The target is the 3',5'-cyclic adenosine monophosphate phosphodiesterase CpdA from Thermaceae.

Target sequence: MRIAVFSDIHGNLAALEAVLADLEDIRPDIVVVNGDLINRGPQNQEVIERLWEMPYRFTLGNHDDLVVKWRSQHESLKSLFDDPFFGATGWSAARLDKPHLDWLAALPHEVHLEALALRITHGSPRHYREGYDERLSEEALEQIIGAYPARYLVGSHTHRPYTRQHNGTMVWNTGAVGAPFNGDVRAQYLVLEVSDETLVPHFRQVEYDLEATLKAFRDSGMLEEGGLSAEIFYYETQNARSMLVPFWLWTQAQKRPLDKASWEAFRKADPERFVRSG

Starting binder sequence: MTEDERIREVFKEIARELRSGSISPERFKEQLKRFMVVVLFSPDNPVFSHFVKLIRDNNLPFDF

Predicted complex (target, then binder):
Amino acid sequence: MRIAVFSDIHGNLAALEAVLADLEDIRPDIVVVNGDLINRGPQNQEVIERLWEMPYRFTLGNHDDLVVKWRSQHESLKSLFDDPFFGATGWSAARLDKPHLDWLAALPHEVHLEALALRITHGSPRHYREGYDERLSEEALEQIIGAYPARYLVGSHTHRPYTRQHNGTMVWNTGAVGAPFNGDVRAQYLVLEVSDETLVPHFRQVEYDLEATLKAFRDSGMLEEGGLSAEIFYYETQNARSMLVPFWLWTQAQKRPLDKASWEAFRKADPERFVRSG
Amino acid sequence: MTEDERIREVFKEIARELRSGSISPERFKEQLKRFMVVVLFSPDNPVFSHFVKLIRDNNLPFDF
């Protein structure tokens, strides 16, 4: 028995199609799409429509929820709607229709395969923004496992593959299909193989047509209409690196606003960040 | 100084400014924006823990 878990597609249709083609060789018995199908990338409607009739299980990611809340003008976001920095999210929300939004809003927070003692959540079972990586404390893991008992915990959200063991519990992070942050531009996901009552993880990396994705950013209108966040997401996708936090830290140190002029200055000050290794 | 330590220091600075009785409305909006940009779009765990504390300590209107 094989379980495929993939996540953080972020509107990257070419990366999604490459993963789905890879699954033809894997032939998994269960497929879980572990949240963040949309936002950050240009082909959100196409990604939803590619998946929503498949016999797959789904979880709600934080970007899926953000776009739904943005479109409904949720009170918690009220101060942000007119800020051009958030233009990519506004652009994404404006291009989804009621059936897409309703489908996303109905996604559960967890897939629990009880027979395998396996919990699959976009982040942790506590919150979809609490990701499994080397920075998550042992205390936090103890609290998670105490509240949500499992032999296996699978998460996503951080865009970085990860493995950890804590007191007999195995924790895996799938990495990202559409927006990796580990310097590898290939689509990344997880296959779990059931062997002798245990799960054996297989972390996969799948080549895809990245230039088609970058062309979709340019041709969809996302870069023209999505403001600075769209430009940041473009470069993050191109280079498989997080750029938002380094830029944010740099603007604070330079006493600069979060705007395009500051972004241009940042790119000139840190040119190595914008060149793929190798 | 590590990236985690730098993130923490920036959040402390943002929290201090948001609580200032002398902060201009324009600066208040900018600091709130800086807070929300990272909260909404950064997947880093140090950002998440600082976010929860900052929301609670400053009674901010965000429920993420």

All structures and binding outcomes here are computational predictions, and none comes from an assay.

## Trial 1

How does the binder's Q31->F variant compare in affinity with the starting design, our reference? It is predicted to fall far short. Q31, in helix 2, only grazes target Q252, and phenylalanine finds no steady partner. Contacts shift elsewhere, with binder I7 and F11 leaving target W248 and F35 arriving, but the cause of so large a drop is unclear.

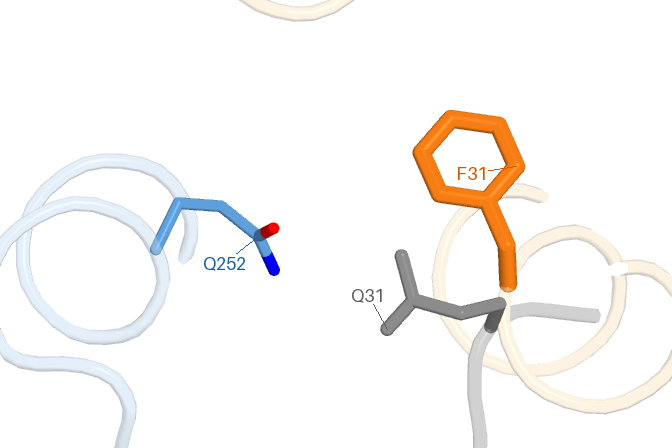
Q31->F near target Q252, with the old side chain gray, the new one orange and target residues blue. The close-ups each come from a single predicted structure, whose polar contacts are dashed; the description keeps to bonds found in a majority of the models.

## Trial 2

True or false: the M36->F variant binds less tightly than the reference. True, it is predicted to bind much less tightly. Both side chains rest against target L80 from helix 2, so the local contact does not explain the result. Nearby, binder K33 loses its salt bridge to target D83.

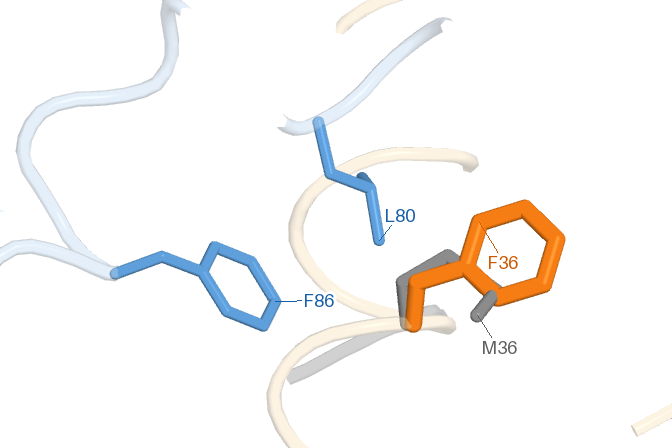
M36->F beside target L80 and F86.

## Trial 3

Does R6->L/V38->S/V39->W/F64->N make a better or a worse binder? A far worse one, by prediction. In the reference, R6 lies against target L249, V38 meets target W248, V39 hydrogen-bonds through the backbone to target R129, and F64 is peripheral. The variant cannot be placed reliably, so no single replacement can be blamed.

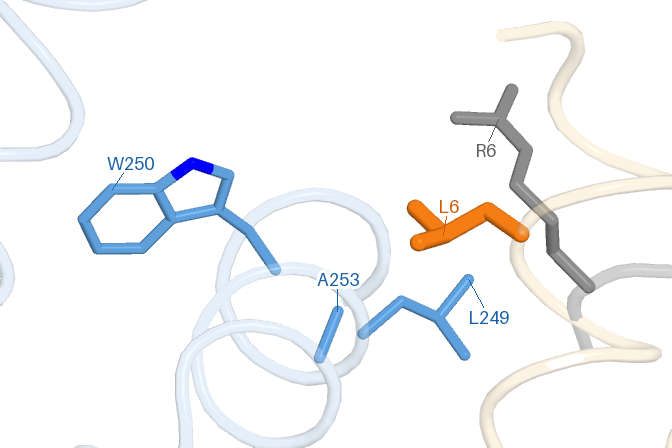
R6->L near target L249, W250 and A253.

## Trial 4

What is E30->F/R34->Y/N45->S/F48->L likely to do to binding? It is expected to diminish it sharply. F30 and Y34 still reach the target's P257 region, though R34's hydrogen bonds to target T251 and Q252 disappear. In helix 3, S45 lacks asparagine's hydrogen bonds to target G131 and D133, while L48 keeps target R129 but loses H127 and E130. The smaller side chains may cover this loop less well.

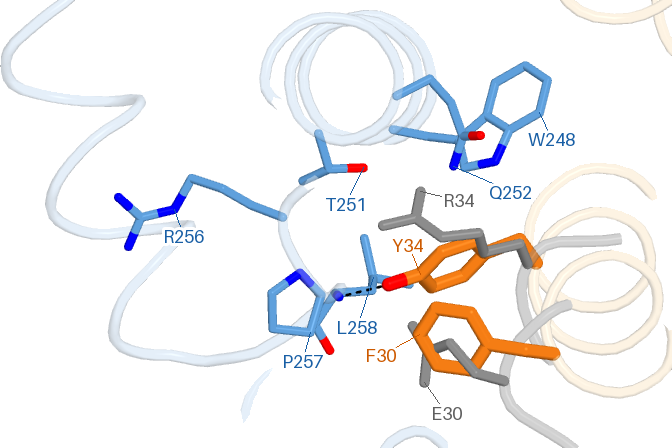
R34->Y/E30->F among target W248, T251, Q252, P257 and L258.

## Trial 5

Is binding diminished in the V10->H/L32->S/L40->F/F41->L variant? Yes, it is predicted to be greatly diminished. H10 retains valine's partners, target W248 and Q252, and S32 loses a faint contact with target S79. F40 spreads from target L66 to L77, L80, F86 and R129, while L41 keeps target F86 and F233 but gives up H63, L66, F85 and L244. These effects cannot be separated here.

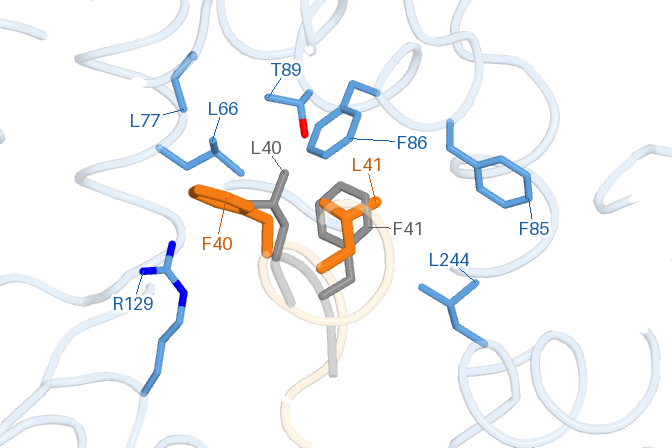
F41->L/L40->F among target L66, L77, F85, F86, R129 and L244.

## Trial 6

How does M36->W/V39->D/P43->H/D63->Q compare with the reference? Its predicted affinity falls well short. W36 still meets target L80, and position 63 remains marginal. D39 loses the backbone hydrogen bond to target R129 and, despite its opposite charge, forms no salt bridge there. In the loop after helix 2, H43 keeps proline's contacts with target T158 and F181 but loses H157.

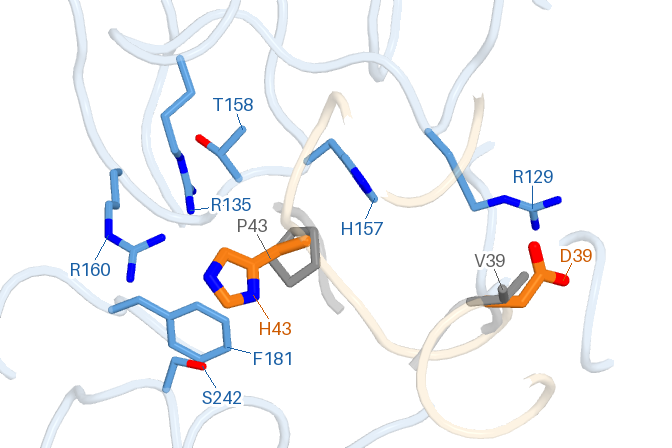
P43->H/V39->D near target R129, H157, T158 and F181.

## Trial 7

True or false: S42->G binds less tightly than the reference. True, its computed binding is weaker. Serine, at the end of helix 2, only brushes target L244 and V245, and glycine also makes little contact. Neighboring binder P43 slips off target H157, suggesting that the added flexibility unsettles the loop.

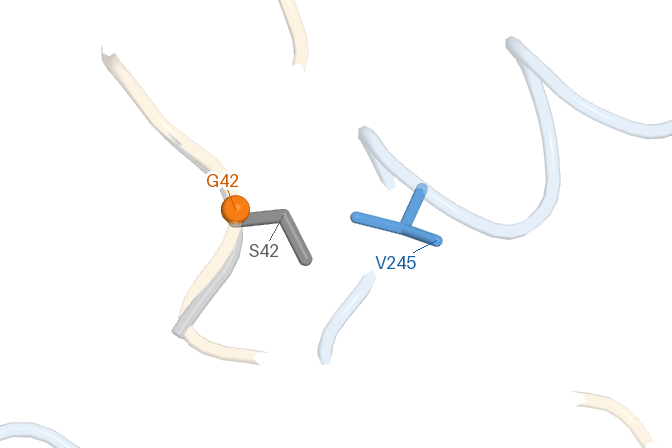
S42->G beside target V245.

## Trial 8

Is R34->W/M36->L/V39->L/S42->W a better or a worse binder? It is modelled as much worse. W34 trades arginine's hydrogen bonds for nonpolar contact with target L244 and W248, while keeping L258. L36 stays on target L80, L39 touches target R129 without the backbone hydrogen bond, and W42 scarcely reaches target L244. The extra hydrophobic bulk appears to buy little.

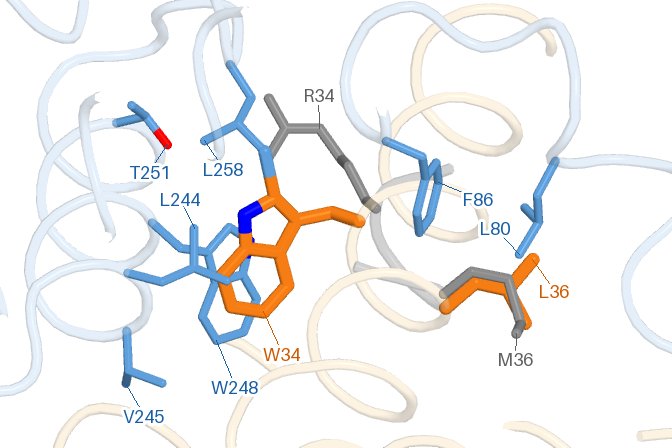
R34->W/M36->L among target L80, F86, L244, W248 and L258.

## Trial 9

What is K33->L/V38->G/P43->L/D44->E likely to do to binding? The prediction is a steep decline. K33's salt bridge to target D83 is no longer possible, and glycine has no side chain to offer target W248. The loop also changes where P43 meets target H157 and D44 pairs with target R135 and R160. With no dependable model of the complex, these remain possible causes only.

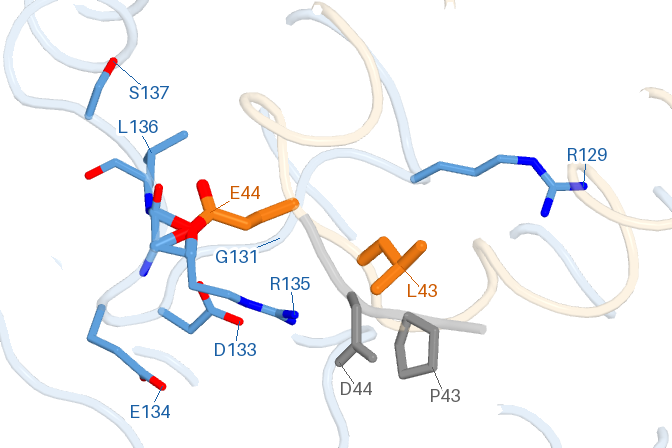
P43->L/D44->E near target R129, D133 and R135.

## Trial 10

Is binding diminished by F11->H/E30->Q/K33->R/R34->I? Yes, severely, according to the prediction. In the reference, F11 rests on target W248, while E30, K33 and R34 all reach target L258. Arginine preserves the charge at 33, but isoleucine cannot make R34's side-chain hydrogen bonds. The variant's position is too uncertain to show which changes matter.

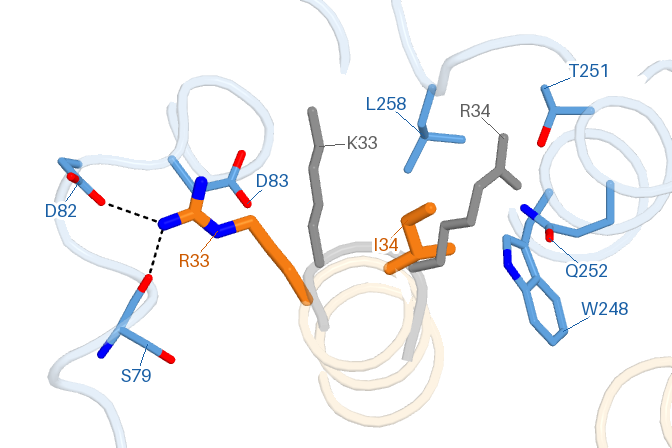
R34->I/K33->R near target D83, W248, T251, Q252 and L258.

## Trial 11

How does I7->L/L40->Q/N45->L/P46->A compare with the reference? It is expected to bind far more weakly. Originally, I7 nestles against target V245, W248 and L249, and P46 against target R135. Glutamine makes position 40 polar where it faced target L66, while leucine removes N45's hydrogen-bonding amide. Either mismatch could contribute, but no trustworthy arrangement emerges.

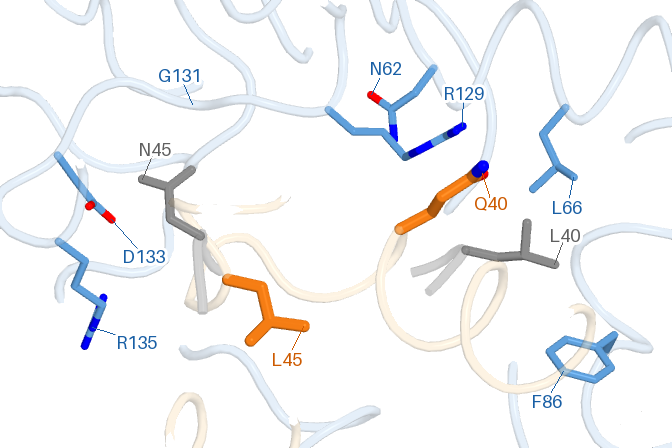
L40->Q/N45->L near target L66, F86, G131 and D133.

## Trial 12

True or false: S42->W binds less tightly than the reference. True, it is predicted to bind less tightly. Tryptophan makes firmer contact with target V245 than serine does, but binder F41 loses target F85, and binder D44 approaches the like-charged target D133. Since glycine also fares worse, this position may need a small side chain that still restrains the backbone.

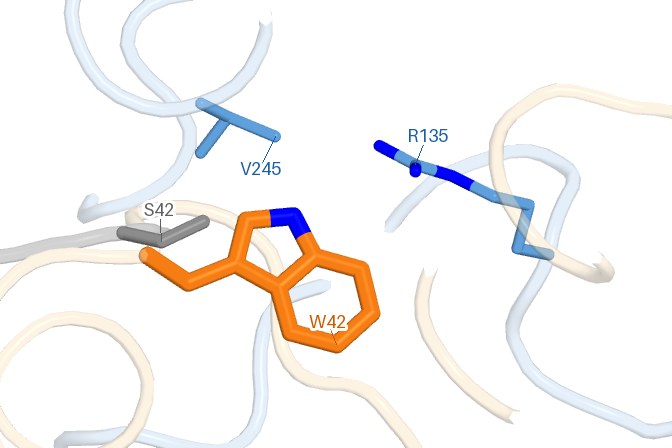
S42->W near target R135 and V245.

## Trial 13

Does E13->T/L40->E/F41->I/N45->Q make a better or a worse binder? A far worse one in the computation. The replacements alter E13's link to target Q252, F41's seat among target F85, F86 and F233, and N45's reach to target D133. They also put a charge at 40, which faced the nonpolar target L66. That could be costly, though the binder's placement is too doubtful to tell.

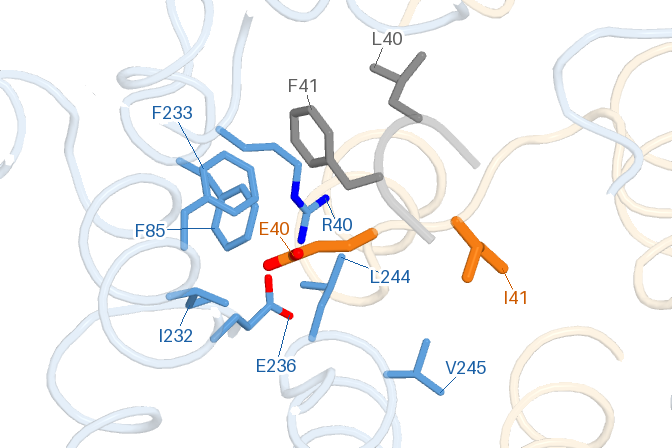
L40->E/F41->I near target R40, F85, F233 and L244, with the variant laid onto the earlier design's pose.

## Trial 14

What is F41->L likely to do to binding? It is predicted to enhance it, and this variant becomes the reference. Leucine keeps phenylalanine's contacts with target F85, F86, F233 and L244 and the backbone hydrogen bond to target R40. It loses target L66 but adds a backbone hydrogen bond to target H63, perhaps because a smaller side chain lets the helix end settle more closely.

Binder I7 leaves target W248 and binder E13 leaves target Q252, as in several weaker-scoring variants, so those losses alone seem tolerable. The drop in trial 5 probably involves its other replacements.

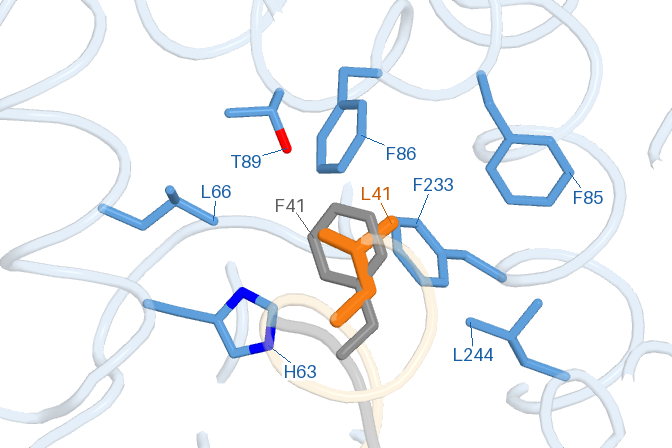
F41->L among target H63, L66, F85, F86, F233 and L244.

## Trial 15

Is binding diminished in the L40->W variant? Yes, the modelled loss is large, and the reference keeps L40. Leucine sits against target L66 and F86, whereas tryptophan abandons both for target R129. Binder R34 and M36 also lose target L258 and L80, respectively, suggesting that the large ring displaces helix 2.

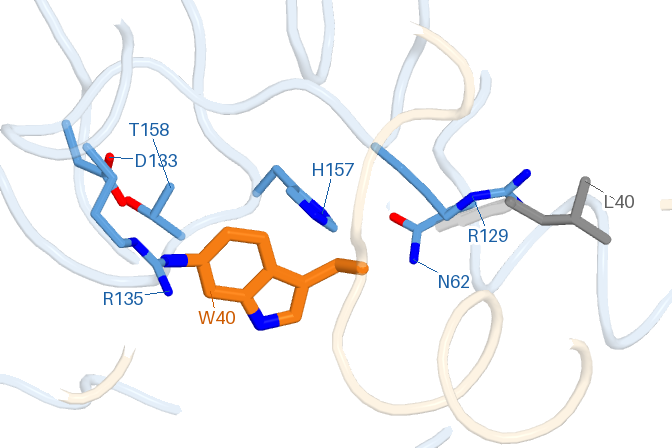
L40->W near target N62, R129 and D133, with the old binder laid onto the new pose.

## Trial 16

How does R34->T/M36->F/P43->D/P46->K compare with the reference? It is predicted to outperform it, and all four replacements are kept. T34, F36 and K46 retain their predecessors' contacts with target L258, L80 and R135, respectively.

The clearest change is at 43. Proline lies against target H157, T158, H159 and F181. Aspartate keeps H157, forms a salt bridge with target R40 and hydrogen-bonds to target N62, H63 and H159. This polar network may outweigh repulsion from nearby target D36, but no trial isolates D43. M36->F, harmful alone in trial 2, is at least tolerated in this setting.

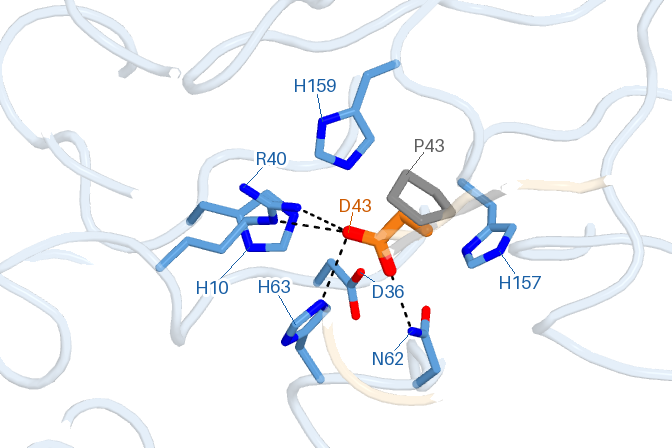
P43->D among target H10, D36, R40, N62, H63, H157 and H159.

## What the target wants

The best design carries R34->T/M36->F/F41->L/P43->D/P46->K. It has a confidently modelled interface and is predicted to bind far better than the start.

Final binder sequence: MTEDERIREVFKEIARELRSGSISPERFKEQLKTFFVVVLLSDDNKVFSHFVKLIRDNNLPFDF

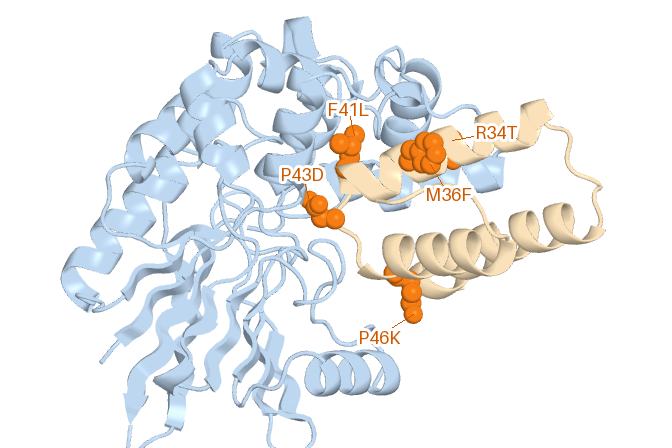
The final complex, with the target pale blue, the binder pale orange and side chains that differ from the start as orange spheres.

The predictions favor a binder with nonpolar side chains at 7, 10, 11, 35 and 38 to cover target V245, W248 and L249, and at 36, 37, 40 and 41 to meet target L80, F85 and F86. Single replacements give the firmest guidance: leucine over phenylalanine at 41, leucine over tryptophan at 40, and serine over glycine or tryptophan at 42.

Beyond helix 2, the favored design turns polar, though the evidence for each position is less direct. Binder D43 engages target R40 and the neighboring histidines, D4 and D44 pair with target R135, and N45 hydrogen-bonds to target G131 and D133. The aromatic ring of binder F48 covers target H127, R129 and E130.

The predictions argue against adding bulk merely to gain contact. Aromatic replacements at 31, 36, 40 and 42 each lower computed binding when made alone, and F36 survives only alongside other changes.